# A nanobody against an ATP synthase delta/epsilon domain

The surface covered by this nanobody was a patch of strands and adjoining loops, mixing charged, polar and nonpolar side chains. It belonged to the target, an ATP synthase F1 complex delta/epsilon subunit N-terminal domain-containing protein from the Parcubacteria group. All structures and outcomes described here were predicted, and none was measured experimentally.

Target sequence: MNTEKTTVTTTGRVIVGRVPDLKVVVRDREGVLYEGVAQSVTSYNTTGEFDILPLHANFISIITGKIIIRSEGISARTIQLQTGILKVSENTVEVYLGILR

Starting nanobody: QVKLQESGGGLVQPGESLTLSCAVSVRISDFRSVGWYRQAPGKQREMVASINSGGNTEYLDSVKGRFTVSRDNTKNTVKLQMNSLKPEDTAIYYCNAFTYEGDDAVHYWGQGTQVTVSS

Folding the sequences together gives this model.
Amino acid sequence: MNTEKTTVTTTGRVIVGRVPDLKVVVRDREGVLYEGVAQSVTSYNTTGEFDILPLHANFISIITGKIIIRSEGISARTIQLQTGILKVSENTVEVYLGILR
Amino acid sequence: QVKLQESGGGLVQPGESLTLSCAVSVRISDFRSVGWYRQAPGKQREMVASINSGGNTEYLDSVKGRFTVSRDNTKNTVKLQMNSLKPEDTAIYYCNAFTYEGDDAVHYWGQGTQVTVSS
Repeated sequence: MNTEKTTVTTTGRVIVGRVPDLKVVVRDREGVLYEGVAQSVTSYNTTGEFDILPLHANFISIITGKIIIRSEGISARTIQLQTGILKVSENTVEVYLGILR
Repeated sequence: QVKLQESGGGLVQPGESLTLSCAVSVRISDFRSVGWYRQAPGKQREMVASINSGGNTEYLDSVKGRFTVSRDNTKNTVKLQMNSLKPEDTAIYYCNAFTYEGDDAVHYWGQGTQVTVSS
């Protein structure tokens, strides 16, 4: 939850309350491959590379290649895939990995 | 030192247009994305529009078809064209730039510019 009384500063690098982390769930036909929180999720669609950040607008896309999950304080996690569906809503990223194993 | 300076906010009537501009003190091509967020009183901040380094744009559903984000890499500016403004668009609009610094996701924010659409 952002603080309700946080003031925007003029320094250009403004931490106006802490934004919540993304919630991320990656699953395939057999179950959950990843569940956790992240600062960003990177993947790829027909328009190219894209990032999902906290408080992202609603979004749905077919994705390919890989998913890169970045969390504060740890190394990025990469999950390879051929085809999947990525959906963003309510600060949550849900990924349904492709049918190929 | 990264600075973002918004301009172009103001008071308008429903149906009118505004253009917000954000001057960025460093090359905007160095960021993975730039864009605009807004926050109305008593509400959570929300992404309005973004444009990434490849030129791809994303929009909040309620502004699609009315708002257009663009950038000018040579002038280091990010713009938000807001057409057909509605009272529900009333908010402080913040310029945002995002990149990775090492493994960290880093956001830079402007101070915000007020947009008020009278009812």

Residues are numbered sequentially along each chain, without an antibody numbering scheme. Every mutation was made in the nanobody and compared with the baseline, the best design up to that point.

## 1. Y100S

The Y100S design's predicted engagement with the target faded, and the starting nanobody remained the baseline. In CDR3, Tyr100 had hydrogen-bonded to the target's Ser40, Thr42, Asp51 and Arg70, while resting against Ser40 and Arg70. With serine, no reliable binding arrangement emerged. Serine retained a hydroxyl but probably lacked the reach to deliver it to this polar cluster.

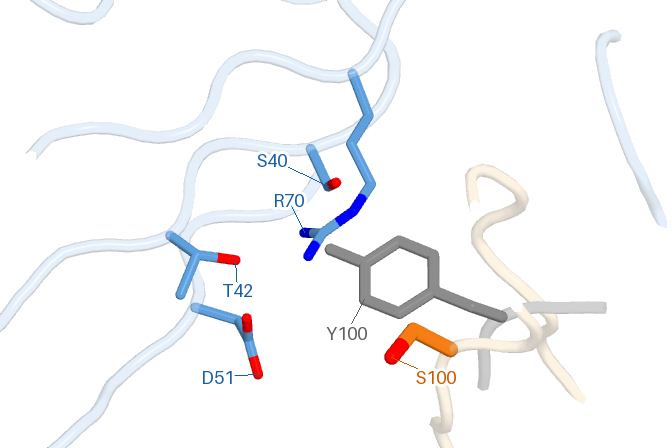
Y100S beside target Ser40, Thr42, Asp51 and Arg70, with the old side chain gray, the new one orange and target residues blue. Throughout, dashed lines are the polar contacts of just the one model drawn; the discussion ignores those that don't recur across predictions.

## 2. H107W

The predicted binding outlook for H107W was strongly positive, and it became the baseline. His107 in CDR3 had leaned only on the target's Leu53. Tryptophan spread across target Val14, Val16, Leu53 and Pro54, and formed a backbone-to-backbone hydrogen bond with Val14. The nanobody's framework Arg45 also gained contact with target Val8, including a hydrogen bond to its backbone. The broad indole probably covered this hydrophobic patch better than the smaller, more polar imidazole.

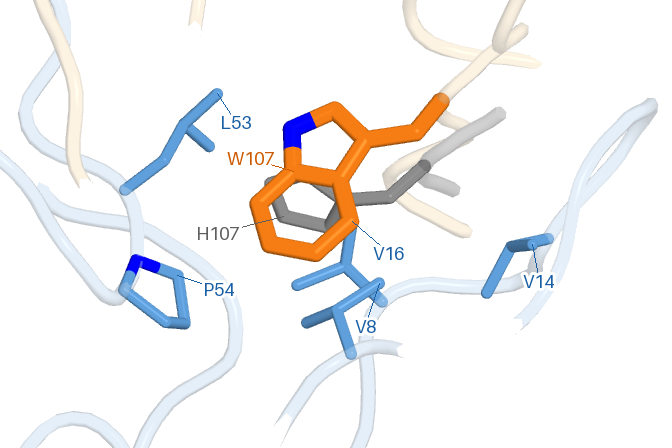
H107W with target Val8, Val14, Val16, Leu53 and Pro54.

## 3. V106S

The computed effect of V106S on binding was severely detrimental, and the H107W baseline stood. Val106 in CDR3 had lain against the target's Arg13, whereas serine held no lasting contact. The nanobody shifted: its Tyr37 and Trp107 found new partners, but its Arg45 left target Val8 and its Phe98 left target Asp51. Valine's branched, strand-favoring side chain may have braced this stretch of the loop.

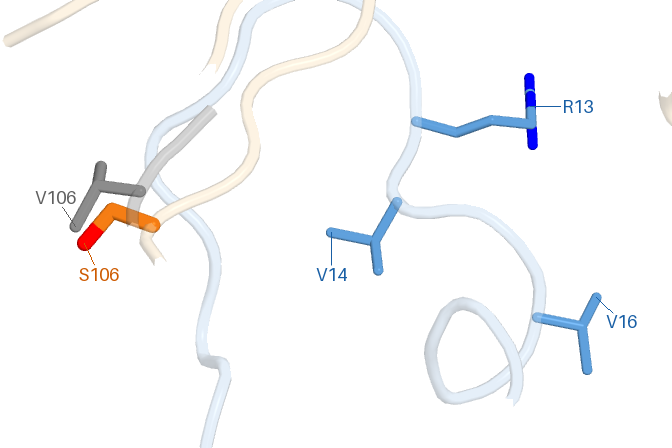
V106S with target Arg13, Val14 and Val16.

## 4. A105F

Predicted engagement fell sharply with A105F, which was discarded. Ala105 in CDR3 had nestled against the target's Val16 and Gln39, hydrogen-bonding to both through its backbone. The phenylalanine design could not be placed on the target with confidence. With the main chain so close to the surface, there was probably no room for a ring.

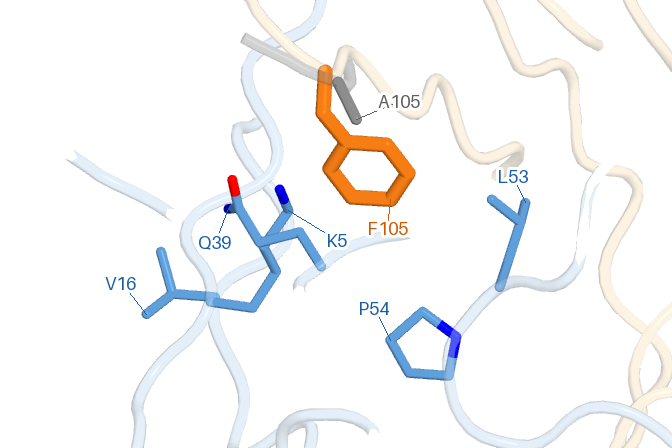
A105F with target Val16, Gln39, Leu53 and Pro54.

## 5. N56Y

For N56Y, the computed binding outlook was neutral, leaving the baseline unchanged. Asn56 in the nanobody's CDR2 had both touched and hydrogen-bonded to the target's Thr47. Tyrosine kept the contact without the bond, suggesting that the bond mattered little or that the ring compensated.

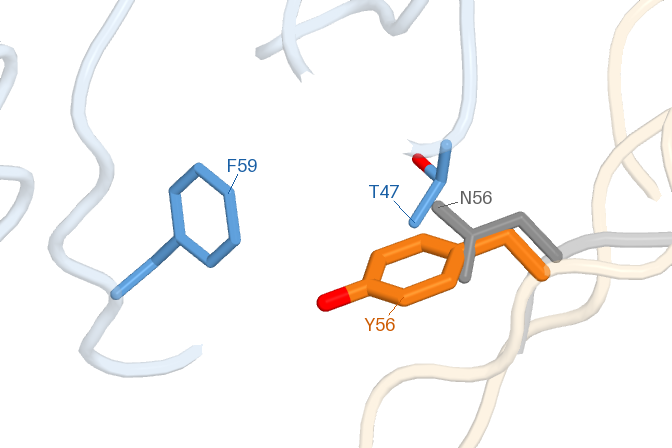
N56Y with target Thr47 and Phe59.

## 6. A105G

The predicted effect of A105G on binding was neutral, and alanine stayed. Glycine gave up the snug fit against target Val16 and Gln39 but preserved the backbone hydrogen bonds to both. Nearby, the nanobody's Phe98 reached target Val16, while its Tyr100 eased off target Ser40. The backbone at position 105 appeared to matter more than the methyl group.

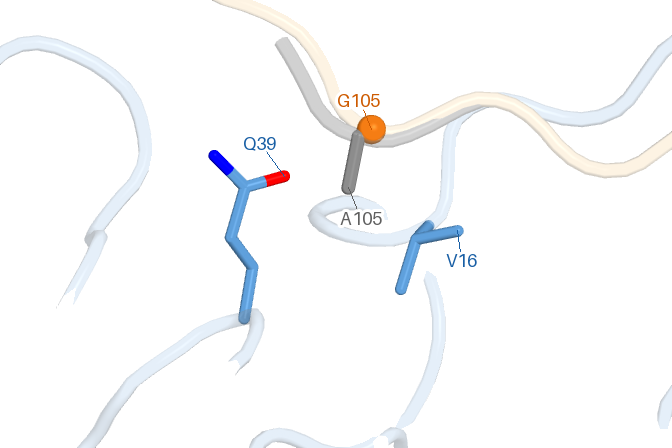
A105G with target Val16 and Gln39.

## 7. F98D

The F98D design's modelled engagement dropped steeply, and it was set aside. Phe98 in CDR3 had covered the target's Asp51 and Leu53; with aspartate, no dependable pose was found. The mutation removed a hydrophobic partner for Leu53 and would have brought a negative charge near Asp51. Either could have been responsible.

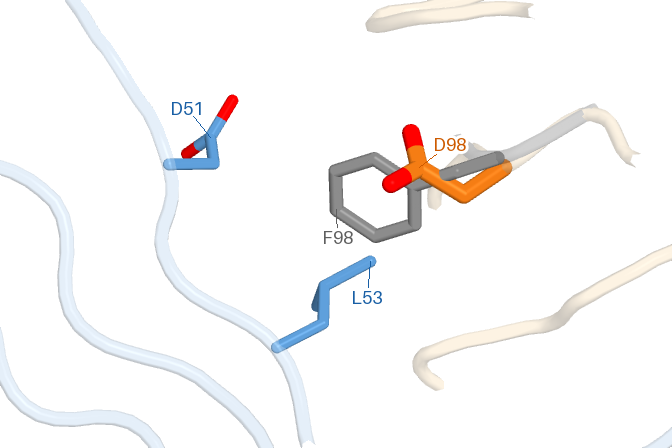
F98D laid onto the baseline pose, with target Asp51 and Leu53.

## 8. W107D

The predicted binding outlook for W107D was strongly negative, so tryptophan was retained. Its contacts with target Val14, Val16, Leu53 and Pro54 disappeared. The nanobody adopted a different pose, in which Asp107 made a backbone-to-backbone hydrogen bond with target Thr6. A short, charged side chain was probably too costly to bury in the hydrophobic patch.

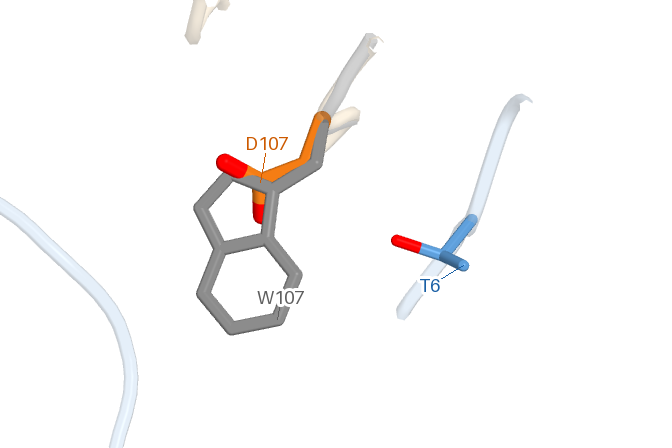
W107D near target Thr6, with the baseline nanobody laid onto the new pose.

## 9. E58F

The modelled effect of E58F on binding was favorable, and H107W/E58F became the baseline. Glu58 in CDR2 had rested against the target's Phe59 alone, whereas phenylalanine also met target Phe50 and His56. Elsewhere, the nanobody's Arg32 settled against target Asp51, and its Gln44 parted from target Leu55. An uncharged, hydrophobic side chain plausibly suited these aromatic neighbors better than a carboxylate.

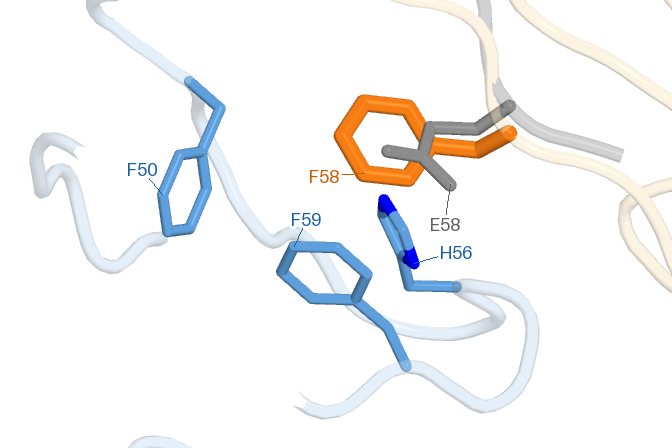
E58F with target Phe50, His56 and Phe59.

## 10. N56G

With N56G, predicted engagement remained steady, and the baseline was kept. Glycine had no persistent target contact, giving up asparagine's hydrogen bond and packing with target Thr47. The nanobody's Arg32 also loosened against target Asp51, and its Arg45 lost the hydrogen bond to target Val8. Together with N56Y, this suggested that the side chain at position 56 contributed little.

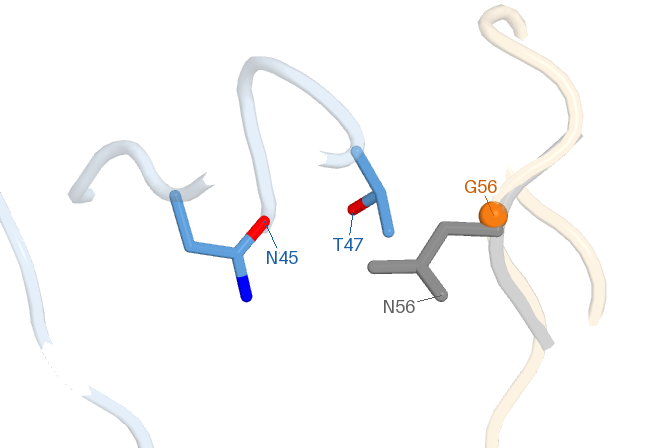
N56G with target Asn45 and Thr47.

## 11. A105P

The computed binding outlook for A105P was neutral, and it was not carried forward. Like alanine, proline fitted against target Val16 and Gln39 and kept the backbone bond to Val16. The hydrogen bond to Gln39 vanished, consistent with proline's lack of an amide hydrogen. Compactness seemed to be the shared requirement at this position.

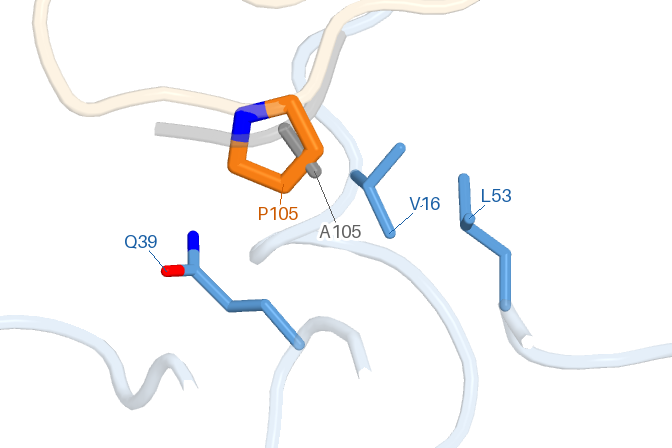
A105P with target Val16, Gln39 and Leu53.

## 12. D103M

The predicted effect of D103M on binding was neutral, so aspartate remained. Asp103 in CDR3 had only grazed the target's Gln39. Methionine reached target Gly73 and Ile74 instead, while the nanobody's Arg32 lost its close fit against target Asp51. The new contacts may have been too peripheral to add much.

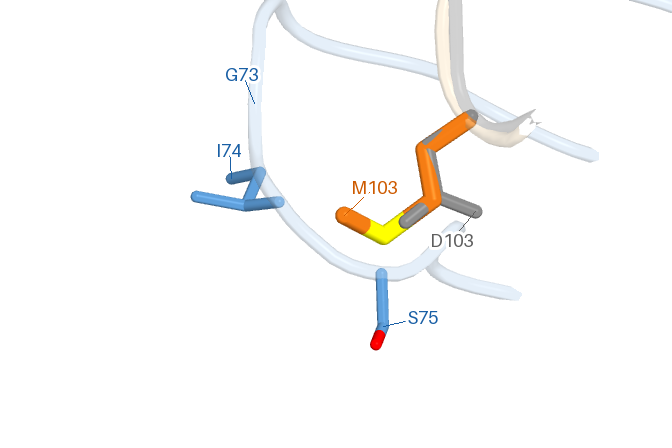
D103M with target Gly73, Ile74 and Ser75.

## 13. W107D

On the H107W/E58F baseline, W107D greatly weakened predicted engagement and was dropped. Here Trp107 had spanned target Val8, Val14, Val16, Leu53, Pro54 and Leu55, with its backbone bonded to Val14. Aspartate left the complex without a credible pose. The nanobody's Phe58 evidently could not offset the loss of this hydrophobic anchor.

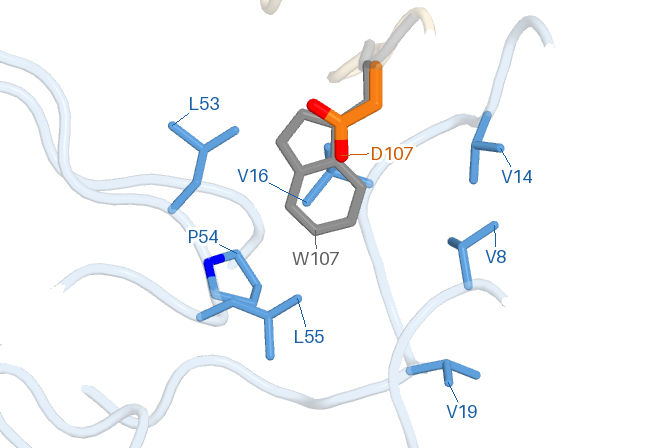
W107D laid onto the baseline pose, with target Val8, Val14, Val16, Leu53, Pro54 and Leu55.

## 14. Y100R

The modelled binding outlook for Y100R was strongly negative, and tyrosine stayed. Arginine formed a salt bridge with target Asp51, but forfeited tyrosine's hydrogen-bond network and lay against the like-charged target Arg70. The nanobody's Asn52 also lost its bond to the backbone of target Glu49, and its Arg32 loosened against Asp51. As with serine, missing tyrosine's fit was probably costly, here compounded by repulsion.

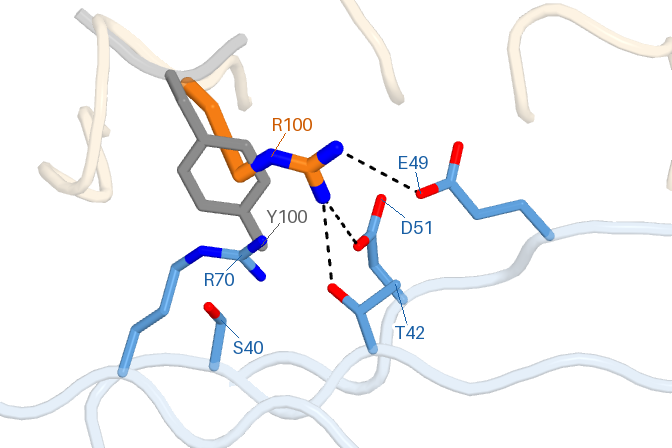
Y100R with target Ser40, Thr42, Glu49, Asp51 and Arg70.

## 15. F58V

The computed effect of F58V on binding was neutral, and phenylalanine remained in the baseline. Valine still touched target His56 and Phe59, though it no longer reached Phe50. The earlier gain therefore seemed to come from replacing glutamate with a nonpolar residue, with no need for an aromatic ring.

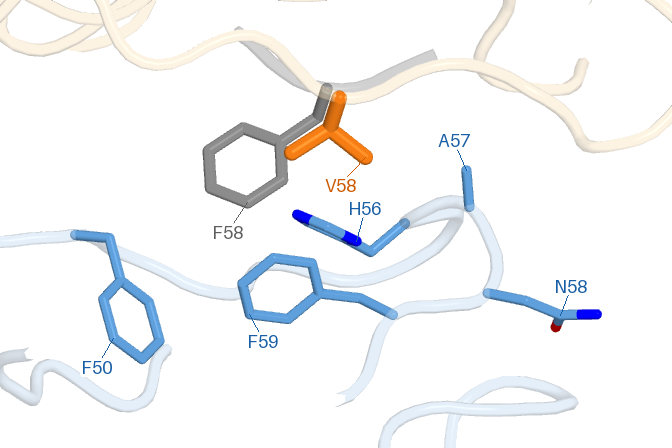
F58V with target Phe50, His56 and Phe59.

## 16. W107H

The W107H design's predicted engagement declined sharply, and the reversion was rejected. Histidine touched only target Leu53, surrendering the rest of the hydrophobic patch and the backbone bond to Val14. The nanobody's Gln44 regained target Leu55, but its Arg45 lost the bond to target Val8 and its Arg32 loosened against target Asp51. Mirroring design 2, this pointed to the value of a large nonpolar surface here.

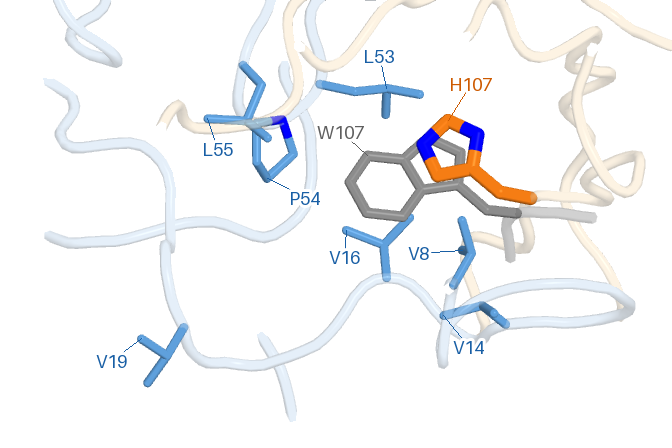
W107H with target Val8, Val14, Val16, Leu53, Pro54 and Leu55.

## What the target asked of a binder

The best design overall was H107W/E58F, which had a confidently modelled interface and was predicted to bind far better than the starting nanobody.

Final nanobody: QVKLQESGGGLVQPGESLTLSCAVSVRISDFRSVGWYRQAPGKQREMVASINSGGNTFYLDSVKGRFTVSRDNTKNTVKLQMNSLKPEDTAIYYCNAFTYEGDDAVWYWGQGTQVTVSS

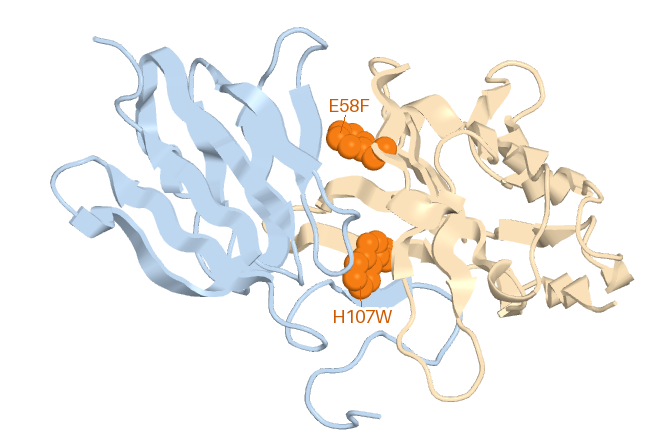
The final complex, with the target pale blue, the nanobody pale orange and the mutated side chains Phe58 and Trp107 as orange spheres.

The predictions favored an interface carried largely by CDR3. They called for tryptophan at 107, over the target's hydrophobic patch around Val14, Val16 and Leu53, and for tyrosine at 100, bridging target Ser40, Thr42, Asp51 and Arg70. The nanobody's Phe98, over target Asp51 and Leu53, and its Val106, against target Arg13, were also worth preserving, although each was tested against only one alternative.

At nanobody position 105, they favored a compact residue, whether alanine, glycine or proline, that let the backbone pair with target Val16. At 58, they favored a nonpolar side chain, phenylalanine or valine, facing target His56 and Phe59. Positions 56 and 103 tolerated the mutations tried without gain. The predictions argued against a negative charge at 58, 98 or 107, histidine at 107, a bulky ring at 105, serine at 100 or 106, and a positive charge at 100, beside the target's Arg70.